Client: The target is a DUF4325 domain-containing protein from an uncultured Bacteroides species.

Target sequence: MKTIRLTQAHRGPNSTMFTGRKQGYQVREELKLNQCDKDREEYEISVPEGTTSFNPSFFLGLFYESICNLGGIDNFHEKYKITFEDEDPEVIKCLKEDIADNERQAVIEYNNRK

Starting binder: MRRRRKFFRRFSEEEIEDFIEEFPGIEKLLKILRKMLEEAKDEKEREKVIEEMFQVMQQFFRMMRRMAKVLGFQ

This is the structural model for those sequences.
């Protein structure tokens, strides 16, 4: 399993939130996730310390195409494991809720994409 | 300048703009769910859609609550 680290630069120098659909897509291109989607590797995606929110627009910009390329949320989970570098259990709980919410939104859009 | 705000000087303009950018996505999602509700074939399917709408609204309120903390309302 290879590790891809999200960084402060990916959310902006003064932000503690990952947000913005354009920003998510730009990070997707920088990390070459289209290529990652097609290979046989599994990836850990680490969320850096100090992150207070992982918002739907950024998640969709970053991962929606991966969900489409992989053929659904279950295959996405087999390919990508999202982990959290923060040590505070309350922060981790909040970020896990963000990811679950974001994945719910992505599934709704995926199921209605025609 | 008469406004007393403990945290406004720490709040970045970028975070405000990024939060506002979430509104169109939420609106799009609720429109999709409304269409799914209209097209639901039975009560079980309707209940699932209503639950998803509720989850989307809860997500939106959690995001608003976090922004309120950044603005110093907590």
């Amino acid at each position: 399993m290879k590790t891809i680290r999200l960084t402060q630069a990916h959310r902006g120098p003064n932000s503690t939130m990952f947000t913005g659909r354009k920003q998510g897509y730009q990070v997707r291109e920088e990390l070459k996730l289209n290529q990652c989607d097609k290979d046989r590797e599994e990836y850990e995606i680490s969320v850096p310390e100090g992150t207070t929110s992982f918002n739907p627009s950024f998640f969709l910009g970053l991962f929606y195409e991966s969900i489409c390329n992989l053929g659904g949320i279950d295959n996405f989970h087999e390919k990508y494991k999202i982990t959290f570098e923060d040590e505070d259990p309350e922060v981790i709980k909040c970020l896990k809720e963000d990811i679950a919410d974001n994945e719910r939104q992505a599934v709704i859009e995926y199921n209605n994409r025609k | 300048m008469r406004r007393r705000r403990k945290f406004f000087r720490r709040f970045s303009e970028e975070e405000i703009e990024d939060f506002i950018e979430e509104f169109p996505g939420i609106e799009k999602l609720l429109k999709i769910l409304r269409k799914m509700l209209e097209e639901a074939k039975d009560e079980k399917e309707r209940e699932k859609v209503i639950e998803e709408m509720f989850q989307v609204m809860q997500q939106f309120f959690r995001m608003m609550r976090r922004m309120a903390k950044v603005l110093g309302f907590q």

All structures and binding effects discussed here are predicted by computation, and none is measured in a laboratory.

What does G25D do to the binder?

Consultant: It is predicted to be neutral. G25, in the binder's first helix, has no lasting contact with the target. Aspartate forms a salt bridge with target R21, hydrogen bonds to S57 and, through its backbone, Q105, and rests against L60. It also sits near the target's negative E109, which may offset those additions. The starting design remains the template, the sequence on which the next variant is built.

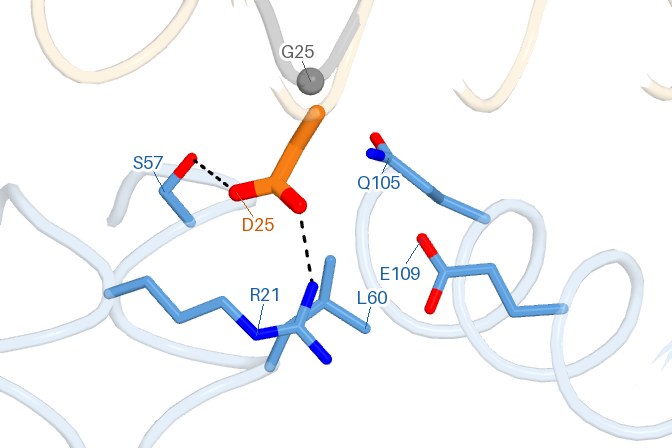
Binder G25D with target R21, S57, L60, Q105 and E109, showing the old side chain in gray, the new one in orange and target residues in blue. Throughout, dashed lines are the polar contacts of just the one model drawn; the text follows the consensus of the predictions, so the two can differ.

Client: What about L29H, a turn further along that helix?

Consultant: Predicted affinity is about the same. Leucine lies against target Q105 and I108. Histidine stays against Q105 and hydrogen bonds to it and to E109, but leaves I108. Exchanging a hydrophobic contact for polar ones appears to be an even trade, and the template keeps leucine.

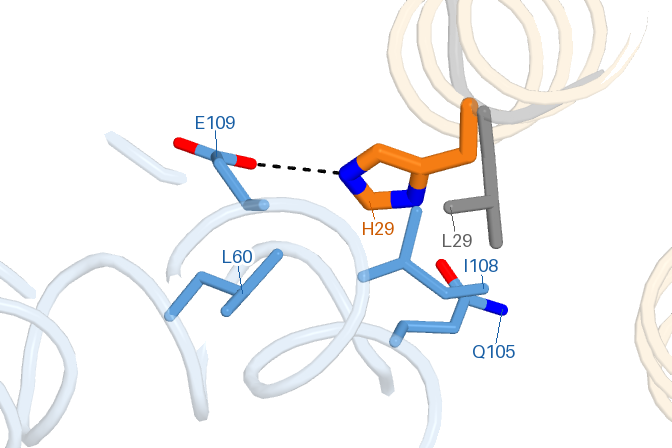
Binder L29H beside target L60, Q105, I108 and E109.

Client: And shortening the acid in the first helix with E22D?

Consultant: There is no predicted gain or loss. Binder E22 hydrogen bonds to target T19 and to the side chain and backbone of S57. Aspartate keeps the S57 bonds and takes N55 as a partner in place of T19. Either length of acid seems able to serve this polar site, and E22 stays.

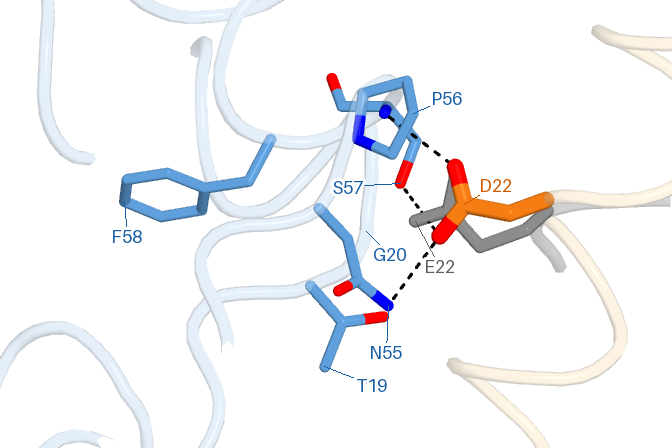
Binder E22D among target T19, N55, P56 and S57.

Client: How does Q59R fare, in the second helix?

Consultant: This variant is expected to bind about as well as the template, so it is not kept. Glutamine touches target D101 and hydrogen bonds to N102. Arginine still touches D101, but gives up the N102 bond and lies against the target's positive R104. The mixed charges here may leave an extra cation with little net benefit.

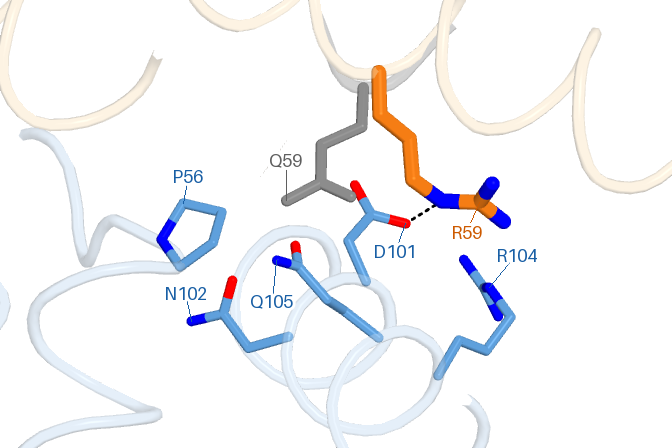
Binder Q59R near target D101, N102 and R104.

Client: What happens with E15D and I32K together?

Consultant: The pair is predicted to be neutral, and neither is carried forward. Both sit in the first helix. The shorter acid retains the hydrogen bonds to target T16 but no longer touches S15 or M17. I32 rests against target N112, whereas lysine only grazes N112 and E109, without forming a salt bridge.

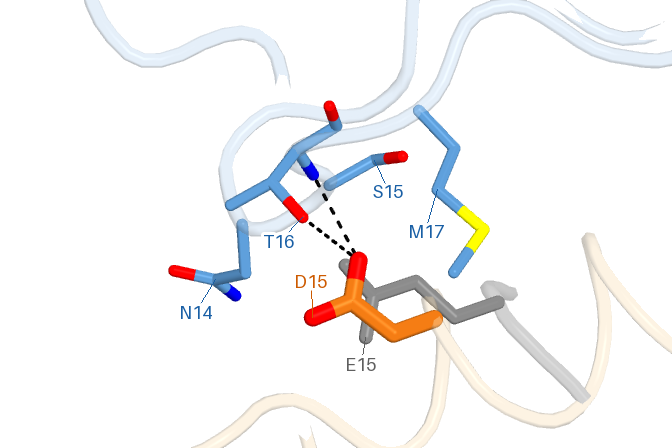
Binder E15D alongside target N14, S15, T16 and M17.

Client: And E22N with M63V?

Consultant: That variant is expected to be a weaker binder and is dropped. In the template, E22 bonds to target T19 and S57, while M63 in the second helix touches target P56. The variant cannot be placed reliably on the target, so its contacts are unknown. Removing the charge, shortening the methionine or both could be responsible.

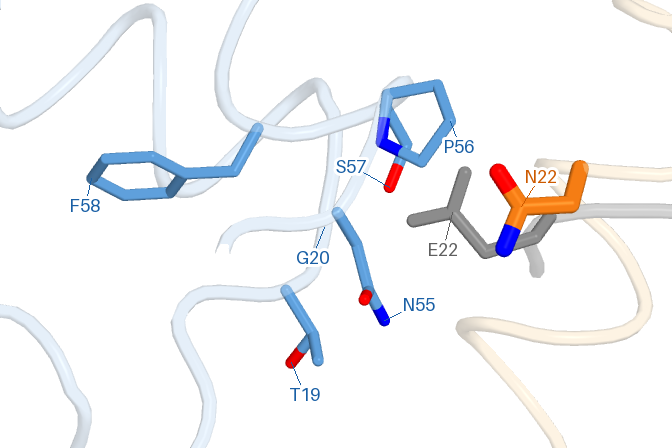
Binder E22N with target T19, N55, P56 and S57.

Client: What about E22S with M36R?

Consultant: Predicted affinity is essentially unchanged, and the template stands. Serine gives up the glutamate's bonds to target T19 and S57, and arginine, late in the first helix, loses the methionine's contact with target N112. Binder F11 picks up target M17, but the contacts do not really explain why the losses are tolerated.

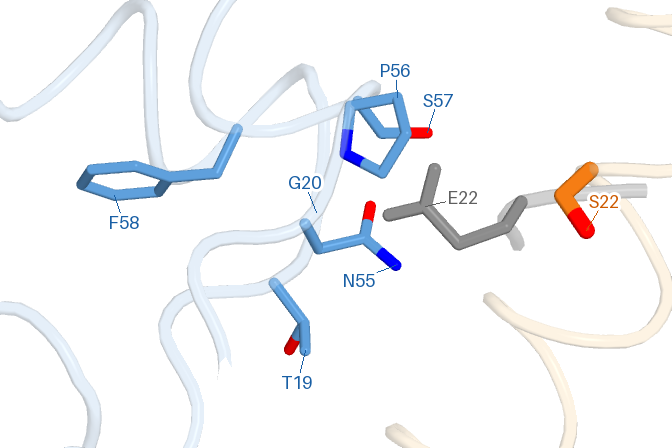
Binder E22S with target T19, N55, P56 and S57.

Client: What does R62Y do in the second helix?

Consultant: It makes no appreciable difference to predicted affinity. The arginine's salt bridge with target D101 gives way to a hydrogen bond from tyrosine to target E97. One polar link to this acidic stretch may stand in for another. R62 stays.

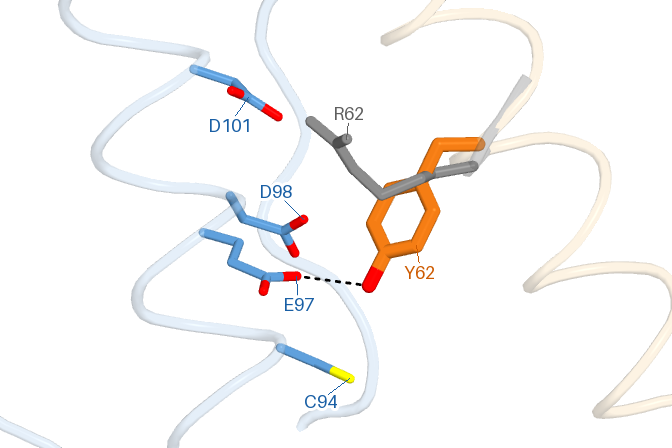
Binder R62Y facing target C94, E97, D98 and D101.

Client: Suppose two side chains are trimmed, with I32V and Q55A?

Consultant: Together they are predicted to be neutral, and neither is adopted. Valine still reaches target N112, and alanine, in the second helix, still touches target R104 as glutamine does. The extra length of the original residues seems dispensable in this template.

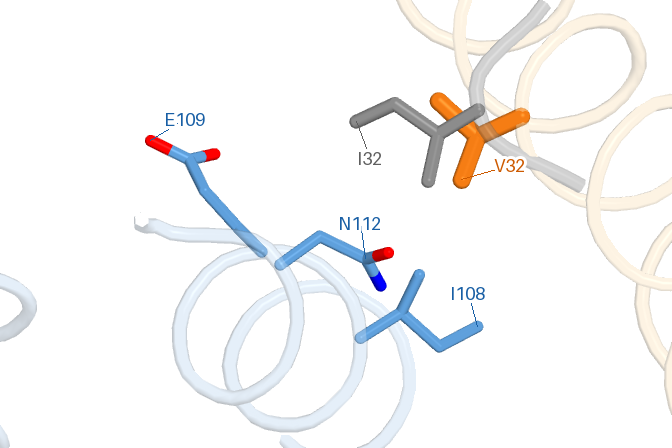
Binder I32V near target I108, E109 and N112.

Client: How about D18L, in the first helix?

Consultant: This substitution is predicted to be beneficial. Aspartate touches target T19 and hydrogen bonds to it through the binder's backbone, while leucine simply rests against it. Binder V70 and L71 now meet target M17, and binder M63 reaches N55, although binder E15 loses contacts with target S15, T16 and M17. A nonpolar residue may suit the threonine's methyl group and favor hydrophobic packing around M17. The D18L variant becomes the template.

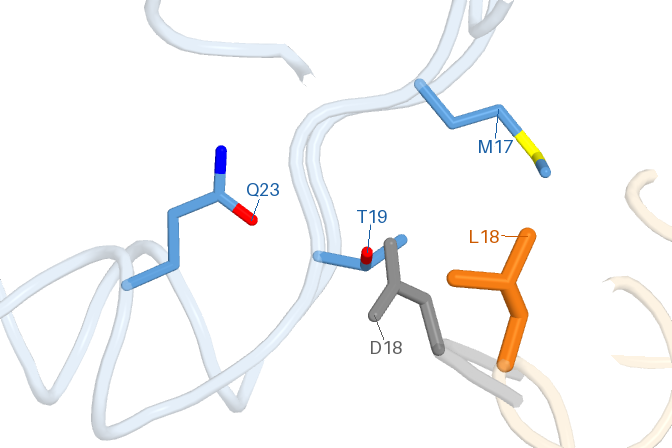
Binder D18L with target M17, T19 and Q23.

Client: What does M36T do on that template?

Consultant: Binding is expected to stay about level. Methionine only brushes target N112, and threonine has no persistent partner, which suggests that this position is peripheral. The template keeps M36.

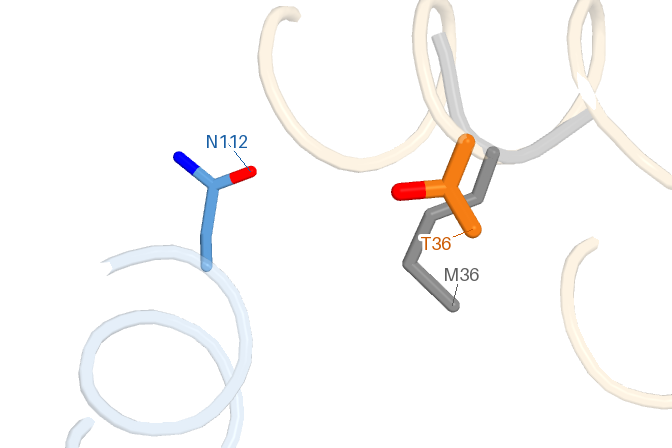
Binder M36T and target N112.

Client: And replacing two acids, with E22M and E52A?

Consultant: Predicted affinity is lower, so both are discarded. In this template E22 hydrogen bonds to target N55 and S57, and E52, in the second helix, forms a salt bridge with target R104 and touches I108. Neither replacement can reproduce those polar interactions. With no dependable model of the bound variant, though, the loss cannot be assigned to either site.

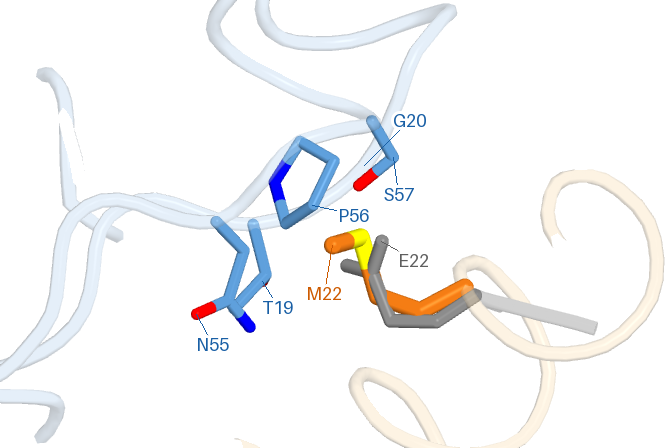
Binder E22M, with the variant laid onto the template's pose, near target T19, N55, P56 and S57.

Client: What about R66V alone?

Consultant: It gives a predicted loss. R66, in the second helix, forms a salt bridge with target D98, while the short, uncharged valine finds no steady partner. Other contacts go too, including binder M63 with target N55 and binder L71 with target M17. The arginine's reach and charge probably help hold this end of the helix in place, and it is retained.

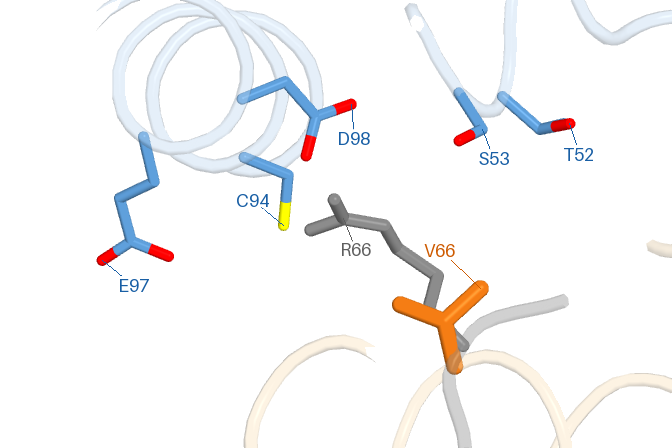
Binder R66V opposite target T52, S53, C94, E97 and D98.

Client: How do R62N and R66Y fare together?

Consultant: The combination is predicted to be deleterious. It removes the arginines that pair with target D101 and D98, and no trustworthy bound arrangement emerges. Losing positive charge opposite this acidic patch is a plausible cause, although the earlier R62Y variant suggests that the D101 bridge alone is replaceable. Both arginines stay.

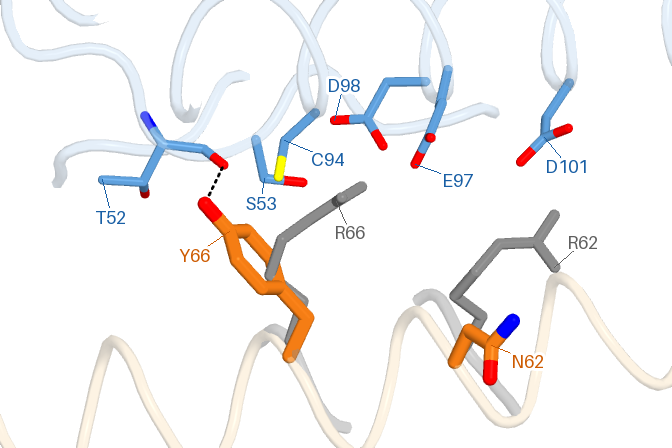
Binder R62N and R66Y with target S53, E97, D98 and D101.

Client: And E22A with L71E?

Consultant: This is expected to be a weaker binder than the template, which is unchanged. Alanine cannot make the glutamate's side-chain bonds to target N55 and S57. L71E puts a charge near the end of the second helix, where leucine meets the target's hydrophobic M17. Either could hurt, but the variant's position on the target is too uncertain to tell.

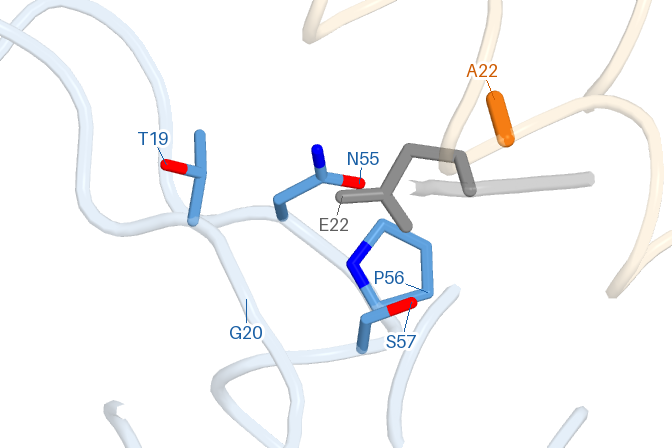
Binder E22A with target T19, N55, P56 and S57.

Client: What comes of L29V with E52L?

Consultant: Predicted affinity is higher. Valine preserves the leucine's contacts with target Q105 and I108. L52 gives up the salt bridge and the I108 contact but lies against target R104, whose long side chain offers some nonpolar surface. Binder L33 gains contact with target I108, and the backbone of binder G25 bonds to Q105, while binder V70 leaves M17. The helices may sit better as a result, though neither substitution can be credited alone. Both join D18L in the template.

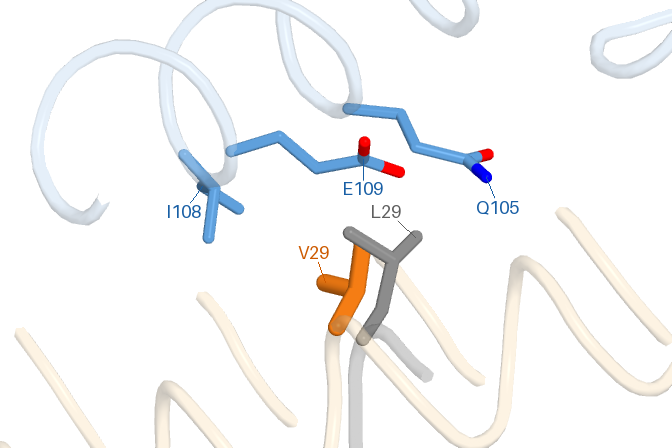
Binder L29V beside target Q105, I108 and E109.

Client: What about F7R, in the loop before the first helix?

Consultant: That is a predicted gain, and R7 enters the template. Neither phenylalanine nor arginine makes lasting contact with the target, so direct contacts do not explain it. Elsewhere, binder V70 regains target M17 and binder R62 is no longer close to the like-charged R104, while hydrogen bonds from binder E22 to target T19 and binder Q59 to target R104 disappear.

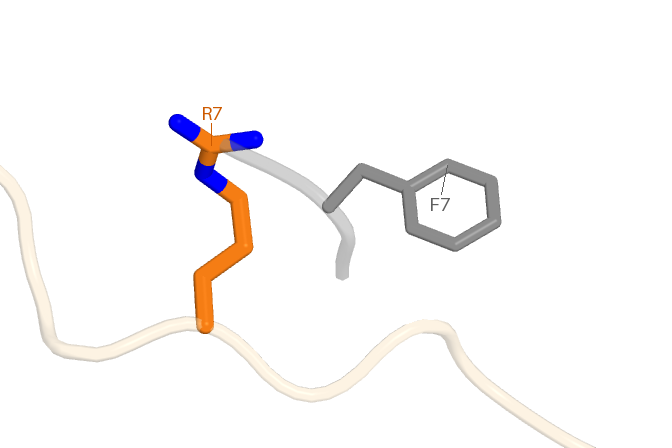
Binder F7R, with the earlier binder laid onto the variant's pose and no target residue near enough to draw.

Client: And E22S together with V70M?

Consultant: This variant is expected to be a much weaker binder and is not kept. Serine holds a hydrogen bond to target N55 but loses S57. V70 rests against target M17 and T52, whereas methionine only skims M17, and binder M67 and L71 lose M17 as well. Since E22S is tolerated alongside M36R in the starting design, the cause may be V70M, a greater reliance on E22 in this template, or both.

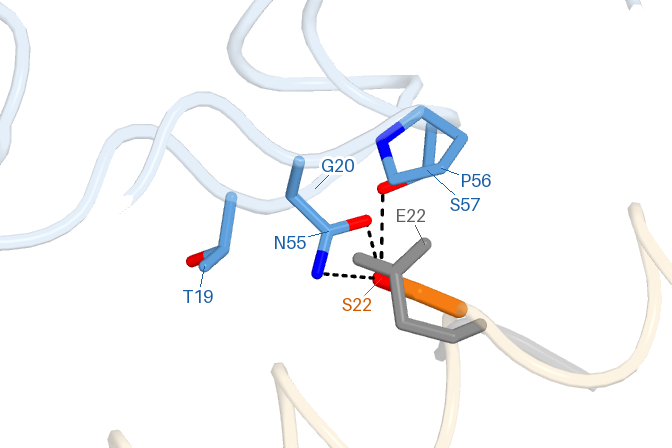
Binder E22S near target T19, N55, P56 and S57.

Client: Which design is best overall?

Consultant: The one carrying F7R, D18L, L29V and E52L. Its predicted affinity is much higher than that of the starting design, with moderate confidence in the modelled interface.

Final sequence: MRRRRKRFRRFSEEEIELFIEEFPGIEKVLKILRKMLEEAKDEKEREKVIELMFQVMQQFFRMMRRMAKVLGFQ

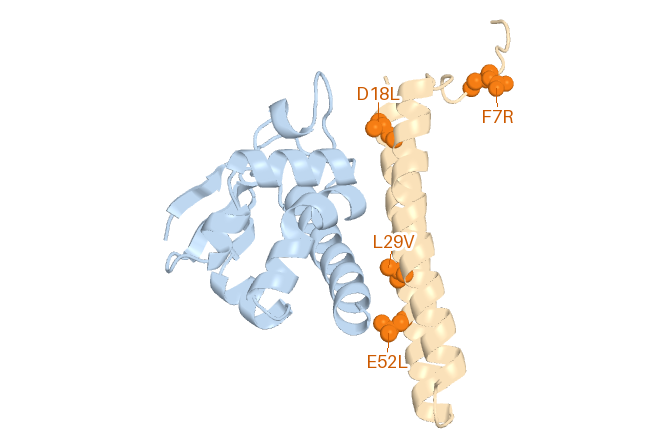
The whole final complex, with the target in pale blue, the binder in pale orange and the side chains that differ from the start as orange spheres.

Client: So what does this target want from a binder?

Consultant: The predictions favor two areas of largely nonpolar packing, supported by polar anchors. In one, binder L18 meets target T19, while binder M67, V70 and L71 gather around target M17. In the other, binder V29, I32 and L33 cover target I108 and its neighbors. Valine at binder position 29 is favored together with leucine at 52, and arginine at 7 is favored without any steady contact.

For the anchors, the predictions favor a long, positive side chain at binder position 66 to reach target D98, and an acid at position 22 to hydrogen bond with target N55 and S57, beside binder M63 on target P56. The case for the acid is less direct, because every variant lacking it carries a second substitution and one of them is neutral. Binder positions 25, 32, 36, 55, 59 and 62 each accept at least one alternative with little predicted effect.

The changes to avoid, by these predictions, are removing the arginine opposite target D98 and giving up the acid at binder position 22 while also altering binder residues 52, 63, 70 or 71.